Mutating a minibinder against a DUF1307 protein

An arginine on one of the target's helices offered a charged handle beside an otherwise largely greasy site, framed by strands and loops. The target was a DUF1307 domain-containing protein from Enterobacteriaceae, and the binder a 76-residue minibinder. All structures and outcomes here were computed predictions, not bench measurements.

Target: MRKLRPTLTLITLCLAGSLFGCDNKDTPKEPQTYVQSIAASNTPEEKATFFNAVNGVEVKVTYYYKGDVVLRQDVDNKMTYTSAGVSNKEEAQRRFEQISNAYKNTTGVTETINYQDDYVTENITVDYTKANISELCKLPGTSLTDCNAQYLSMLLSEKMVLKQGFKKQ

Starting binder: MTFFFFNYFIMSAIVILAIITNMLRRVRKMLEEGEDKEEIREILEEIEYLLKKLPDEFDDLRKEYEELREKFKKLD

This is the structural model for those sequences.
């Protein structure tokens, strides 16, 4: 039984990000086509950065967006090998490579892992003008609420990261 | 608490893996030292939730979770 923070369903009811721009009904299209049109628009591009650090794991998420449409997401992670549950750099390399391959083979996604003596950093970039949200949902560690969405909502994204304890920078 | 819902918008299974591994290590130590039973239960529930977000190739984490859960049940 899960009794921790039962109000997460409230965020799911906010469908504005999923239903924004209903101009494209009944037409099959590449998911990135709508995002590309927004990226080309005259809407000013904005940036928001959120940071969280717990138990030797640091996570920074940066969104670049126009209106409610996220164009790019950067995730910058840093963790000690101890916090990651591995003994050393060599064990980390063996264990994390399985995960890294899925990210590196996904269109619109780049991932770089840098192994230092006592810690590892990871940088992930998602370019939503190239990425397919339904394919992103297949990546390990990704939990998008609507895998059929045409775009990632900035409003919903901010609400969710703040609920997870991130602080806006 | 801080990482309970972390995987909804983070595209990094490595971070989730690290969180789960750290929590499993913590639970094992708490069981060995006879720490508060309610706190152990809460951490085990969080681990279970996060494990559902990982693909099946992380069976070793799931097996460790089940081992610790069985040890916890024996405290009752």
């Amino acid at each position: 039984m899960r009794k921790l923070r039962p109000t997460l369903t409230l965020i799911t009811l906010c469908l504005a990000g999923s239903l924004f721009g209903c101009d494209n009904k009944d037409t099959p299209k590449e998911p990135q086509t709508y995002v590309q049109s927004i990226a080309a628009s005259n809407t000013p591009e904005e940036k928001a950065t959120f940071f969280n650090a717990v138990n030797g794991v640091e996570v920074k998420v940066t969104y670049y967006y126009k209106g409610d449409v996220v164009l790019r997401q950067d995730v910058d992670n840093k963790m000690t090998y101890t916090s990651a549950g591995v003994s050393n750099k060599e064990e980390a390399q063996r264990r994390f490579e399985q995960i890294s391959n899925a990210y590196k083979n996904t269109t619109g996604v780049t991932e770089t892992i840098n192994y230092q003596d006592d810690y590892v950093t990871e940088n992930i970039t998602v370019d939503y003008t190239k990425a397919n949200i339904s394919e992103l949902c297949k990546l390990p560690g990704t939990s998008l609420t609507d895998c059929n969405a045409q775009y990632l909502s900035m409003l919903l994204s901010e609400k969710m990261v703040l609920k997870q304890g991130f602080k806006k920078q | 608490m801080t990482f309970f819902f972390f995987n909804y918008f983070i595209m990094s299974a490595i971070v989730i893996l690290a969180i789960i591994t750290n929590m499993l290590r913590r639970v094992r130590k708490m069981l060995e030292e006879g720490e508060d039973k309610e706190e152990i239960r809460e951490i085990l529930e969080e681990i279970e939730y996060l494990l559902k977000k990982l693909p099946d190739e992380f069976d070793d984490l799931r097996k460790e979770y089940e081992e610790l859960r069985e040890k916890f049940k024996k405290l009752d």

The binder's N-terminal loop and first helix lay across the site, and its D60 paired with that arginine, target R95. Mutations below always refer to the binder.

1. Y8F and F9L changed the N-terminal loop, where Y8 had rested on target S143 and M160, and the F9 backbone had hydrogen-bonded to target Q73. The variant was predicted to perform like the starting design, which stayed the best. F8 kept target M160 and made a backbone bond with S143, while L9 met target V161 and F166, apparently an even trade.

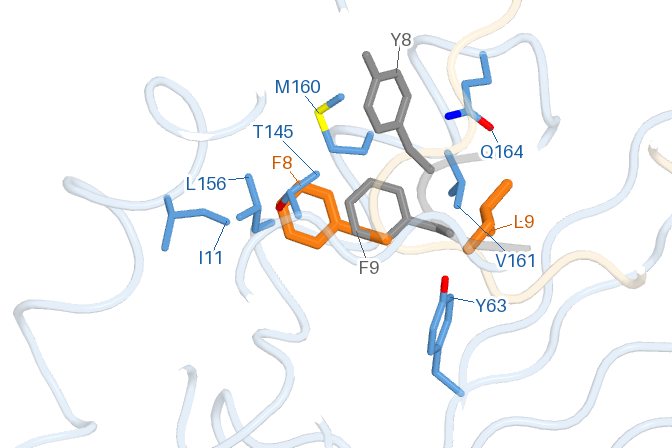
Y8F and F9L near target M160 and V161, with old side chains gray, new ones orange and target residues blue. Here and below, any dashes link polar atoms that lie close in one sampled model; the text counts only contacts that most of the models share.

2. L17N and T21V altered the first helix, where L17 had touched target F96, and T21 target A84 and G85. The variant gained predicted affinity and became the best design so far. N17 hydrogen-bonded to the backbone of target A84, and V21 stayed against G85. An amide may suit this exposed backbone, though the two mutations shared the credit.

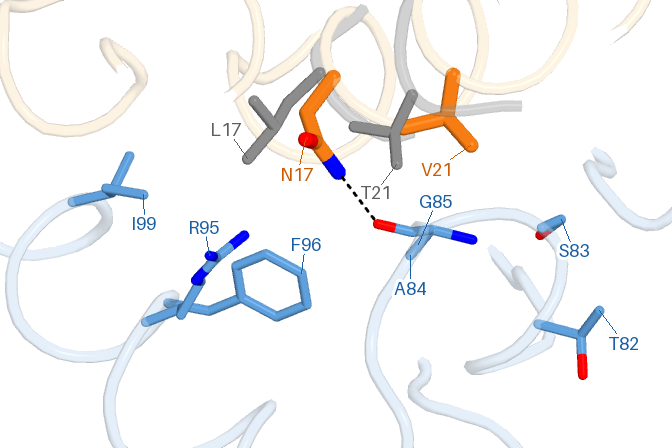
L17N and T21V beside target A84, G85 and F96.

3. Y8D replaced a ring lying on target T145 and M160, at a position backbone-bonded to target S143. Modelled engagement intensified, and the mutation was carried forward. D8 kept the backbone bond, touched target L156 and hydrogen-bonded to both the side chain and backbone of T145. A short carboxylate accepts such bonds well, which probably outweighed losing the ring.

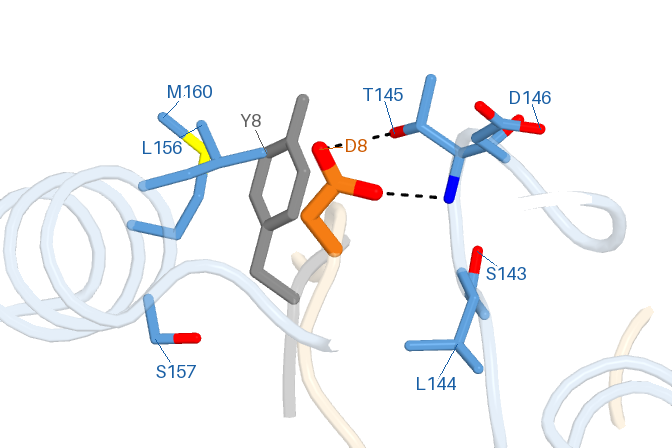
Y8D with target S143, T145, L156 and M160.

4. E57L changed a loop glutamate that only grazed target Q98. The variant was predicted to underperform the best design so far and was dropped. L57 settled against Q98, but binder A18 lost target M79, and binder K53 lost target S143. Leucine on a polar glutamine was presumably poor compensation.

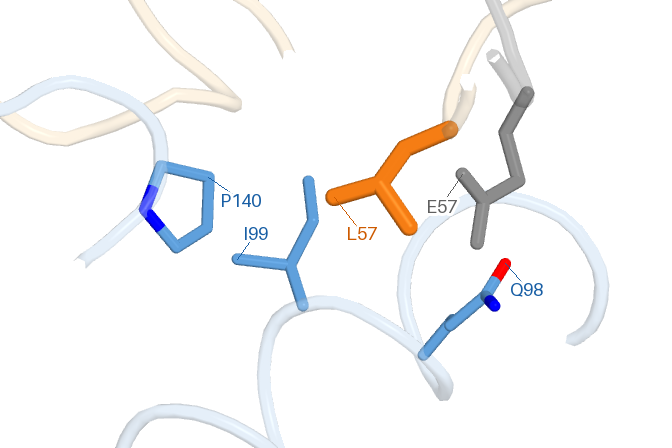
E57L near target Q98, I99 and P140.

5. Y49E and P55V came together. Y49, in the second helix, had hydrogen-bonded to target S143, and P55, in the following loop, had sat on target I99 and P140. The variant lost a great deal of predicted affinity and was discarded. E49 found no stable partner, V55 hardly reached the proline's neighbours, and the first helix lost packing on target M79 and I99. Either the missing tyrosine bond or a less rigid loop could have been responsible.

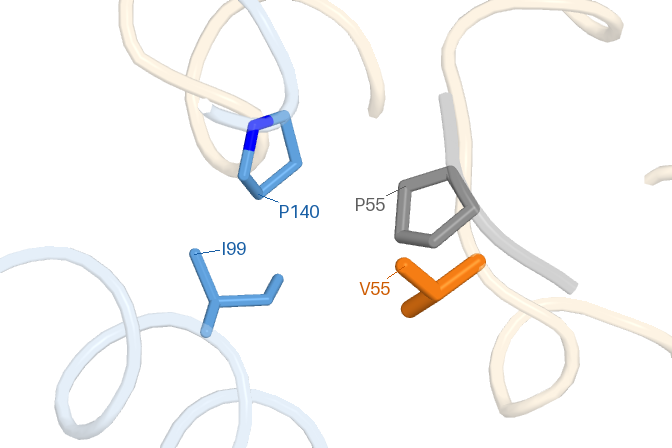
P55V beside target I99 and P140.

6. M11V shortened a loop residue that had leaned on target F166. Computed engagement was essentially unchanged, and the mutation was not kept. V11 made a backbone bond with target G141, and binder F3 picked up target N52 and V54, perhaps offsetting the lost methionine contact.

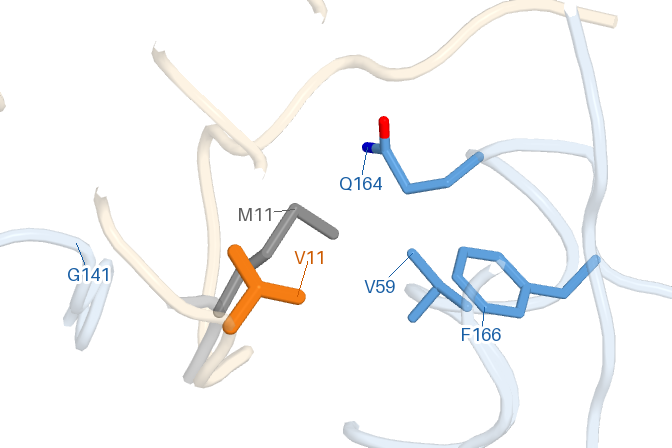
M11V with target G141 and F166.

7. I10V, R25I, P55S and L61M were combined. I10 had touched target T142, R25 had hydrogen-bonded to the backbone of target T82, P55 had covered target I99 and P140, and L61 had brushed target R95. The variant was predicted to fall far below the best design so far and was set aside. It could not be placed reliably on the target, so there were no contacts to assign the blame.

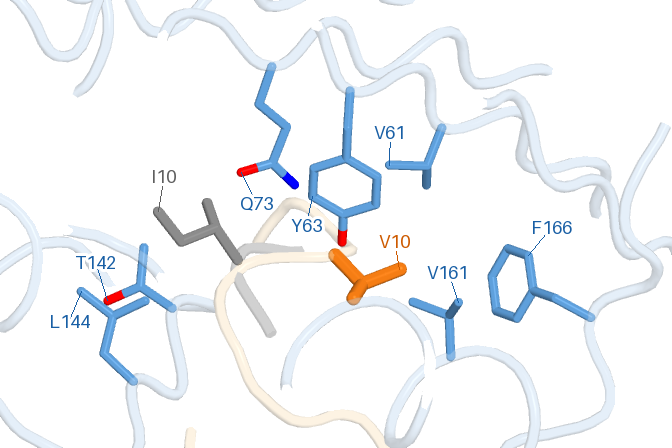
I10V among target V61, Q73, T142 and L144.

8. R25H tested the first-helix arginine alone, with its bond to the backbone of target T82. The variant lost predicted affinity and was not retained. H25 held no lasting contact, and binder N17 lost a hydrogen bond to target R95. Arginine's long reach and hydrogen-bond donors likely secured this end of the helix.

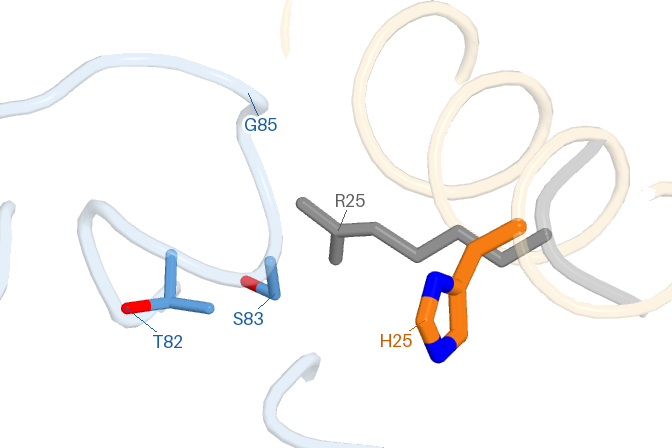
R25H near target T82, S83 and G85.

9. S12E replaced the serine just before the first helix, which had hydrogen-bonded to target E122. Modelled engagement waned, so serine stayed. E12 lay against target Y103 and I124 but brought its negative charge close to E122, and binder D8, F9 and A13 each lost a hydrogen bond. Repulsion and extra bulk probably disturbed the loop.

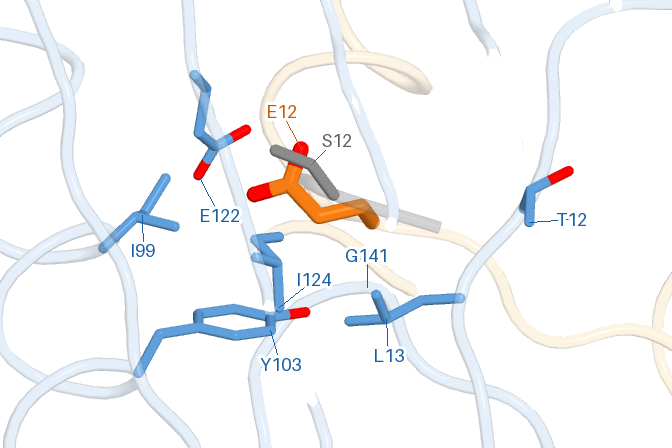
S12E with target Y103, E122 and I124.

10. N17M removed the amide that bonded to target R95 and the backbone of A84. The variant was predicted to trail the best design so far, and N17 remained. M17 rested on target A84 and F96, while binder I14 and A18 lost target I99 and M79, respectively. This suggested that hydrogen bonding mattered more here than added hydrophobic surface.

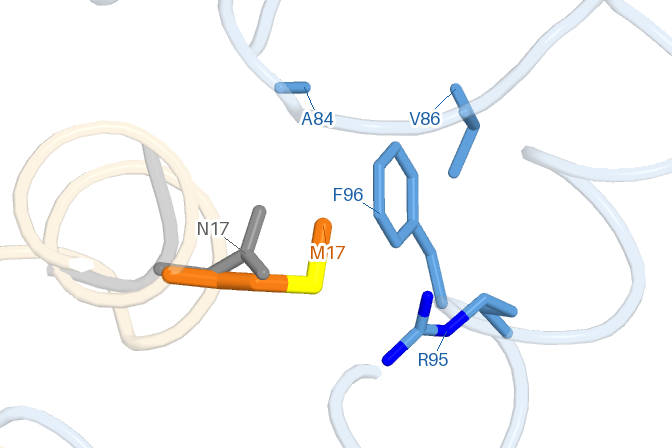
N17M beside target A84, R95 and F96.

11. T2Y, R25Y, K53S and F58W came as a set. T2 had no regular partner, R25 bonded to target T82, K53 touched target S143 and backbone-bonded to G141, and F58 lay on target R95 and I99. Predicted affinity fell, and none was kept. W58 added target F96, but neither tyrosine engaged and S53 only skimmed target P140 and G141. Losing R25 was a plausible contributor, given variant 8.

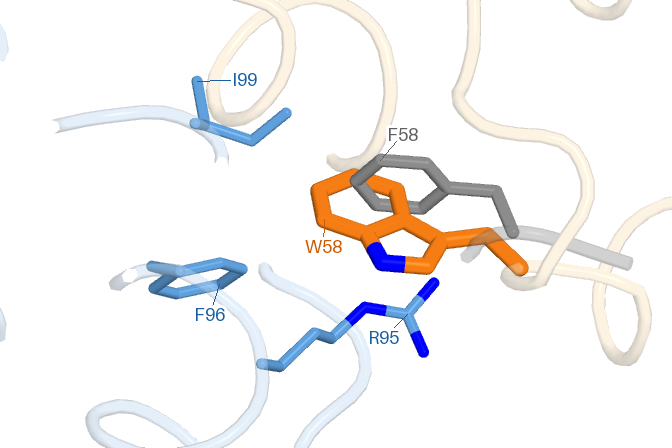
F58W against target R95, F96 and I99.

12. T2W enlarged that same N-terminal threonine, which had no consistent target contact. Computed engagement strengthened, making this the best design so far. W2 spread over target N52, V54, V57, V59 and F166. The broad indole probably suited this valine-rich strand surface, although tyrosine had not engaged it amid the other mutations of variant 11.

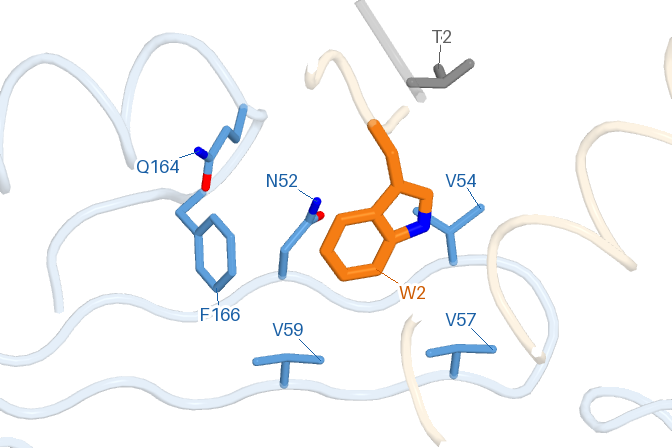
T2W near target N52, V54, V57, V59 and F166, with the old binder laid onto the new pose.

13. F6D and N7M changed adjacent loop residues, with F6 by then lacking a stable contact and N7 resting on target M160. The variant was predicted to underperform the best design so far and was dropped. D6 took over M160, while M7 made only glancing contacts. A carboxylate against methionine may have been a poor match, but neither mutation was tested alone.

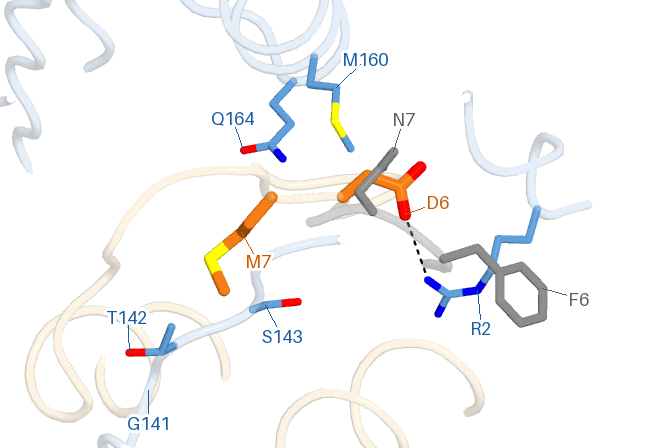
F6D and N7M near target S143, M160 and Q164, with the old binder laid onto the new pose.

14. I16W, R25E, K53R and E57D were made together. I16 had grazed target G141, R25 had bonded to target T82, K53 to target G141 and S143, and E57 had brushed target R95 and Q98. The variant lost predicted affinity heavily and was discarded. W16 bonded to target G141 and pressed on T142 and S143, R53 barely reached that loop, and E25 and D57 made no lasting contact. The pose shifted, and binder W2 lost target N52 and V57. Crowding by the new tryptophan was one possible cause, alongside the loss of R25.

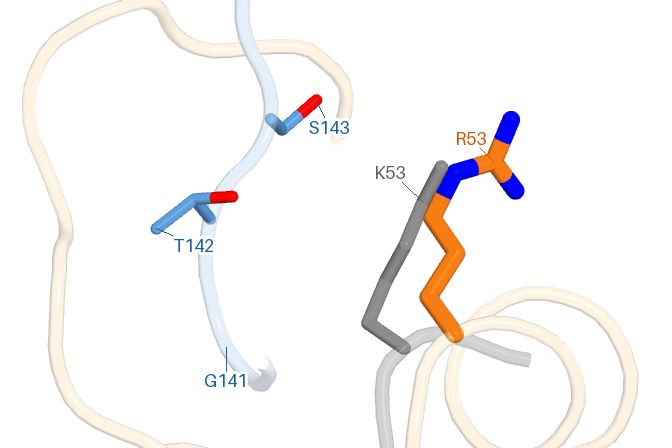
K53R beside target G141, T142 and S143.

15. F4I, D8N, F9E and I16L mostly altered the N-terminal loop. F4 had touched target Q164, D8 had bonded to target T145, F9 had lain along target G141 to S143, and I16 had grazed G141. Modelled engagement weakened, and all were left behind. I4 lost contact, N8 exchanged target T145 for S157, E9 retained just a backbone bond to target S143, and L16 changed little. Losing the T145 bonds and aromatic packing probably both cost something.

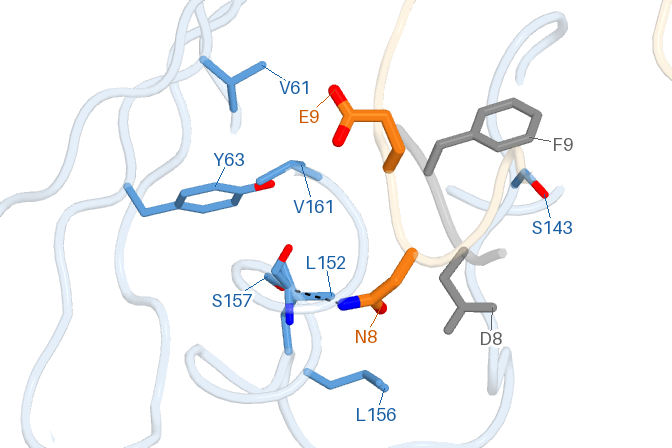
D8N and F9E near target Y63, S143, L156 and S157.

16. M23Y changed a first-helix residue with no stable target contact. The variant was predicted to match the best design so far and was not adopted. Y23 also stayed clear of the target, which fit the neutral result, although the contacts of binder D8 and F9 rearranged.

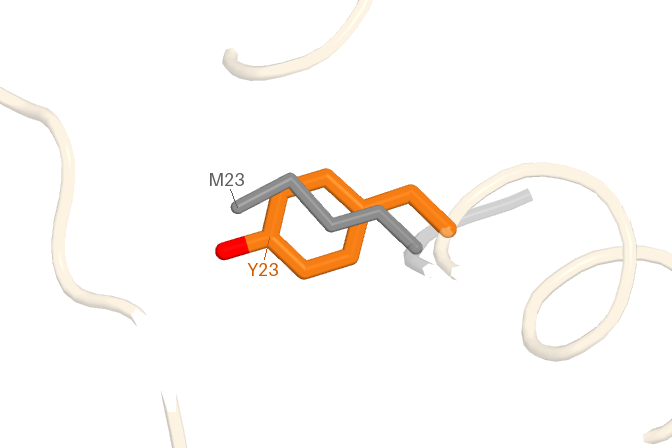
M23Y, with no target residue close enough to draw.

17. I10F, M23Y, I47T and D76E were combined. Only I10 had engaged the target consistently, at T142 and L144. The variant gained predicted affinity, and all four mutations were kept. F10 nestled among target Y103, I124, V126 and T142, and its backbone bonded to target Q73. The other three stayed off the interface and M23Y alone had been neutral, so the ring filling a hydrophobic pocket was the likeliest explanation, though it was never isolated.

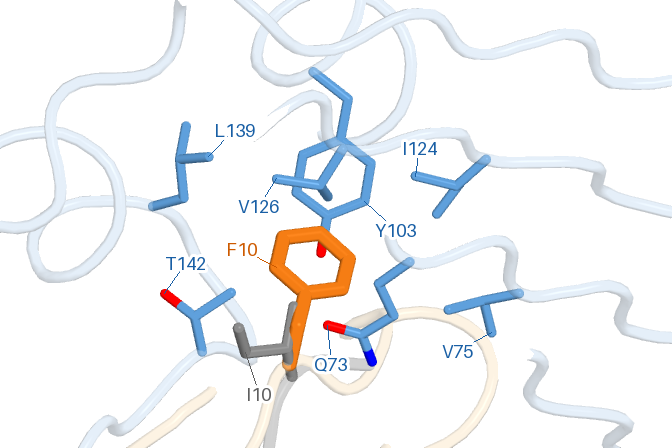
I10F among target Q73, Y103, I124, V126 and T142.

Variant 17 was the overall best, with a confidently modelled interface and a predicted performance far above the start. It carried T2W, Y8D, I10F, L17N, T21V, M23Y, I47T and D76E.

Final binder: MWFFFFNDFFMSAIVINAIIVNYLRRVRKMLEEGEDKEEIREILEETEYLLKKLPDEFDDLRKEYEELREKFKKLE

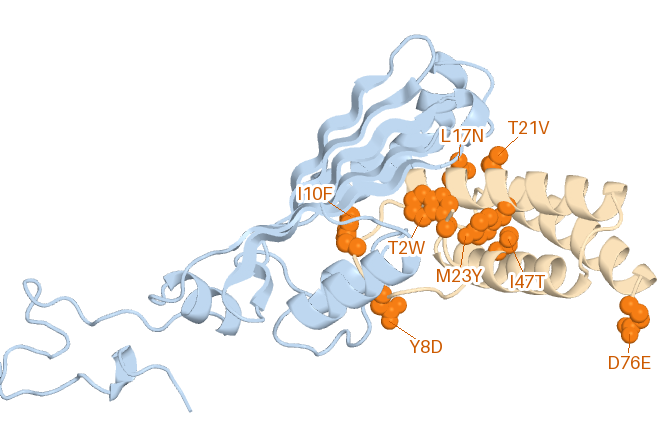
The final complex, with the target pale blue, the binder pale orange and side chains differing from the start as orange spheres.

The predictions favored a binder with large rings on the target's hydrophobic strand surfaces: W2 over target V54, V59 and F166 and, less certainly, F10 by target Y103, I124 and V126. Binder A13, I14, V15 and A18, never mutated, formed the nonpolar centre on target V59, M79, F96 and I99, with binder P55 and F58 alongside and D60 paired with target R95.

Around that centre, the predictions favored well-matched polar side chains on the binder: D8 for target T145, a small S12 for target E122, N17 for target A84 and R95, and a long R25 for the backbone of target T82. They argued against a negative charge at binder position 12, methionine at 17, leucine at 57 and replacing R25. Changing binder P55 or K53 also looked risky, though that evidence came only from combined mutations.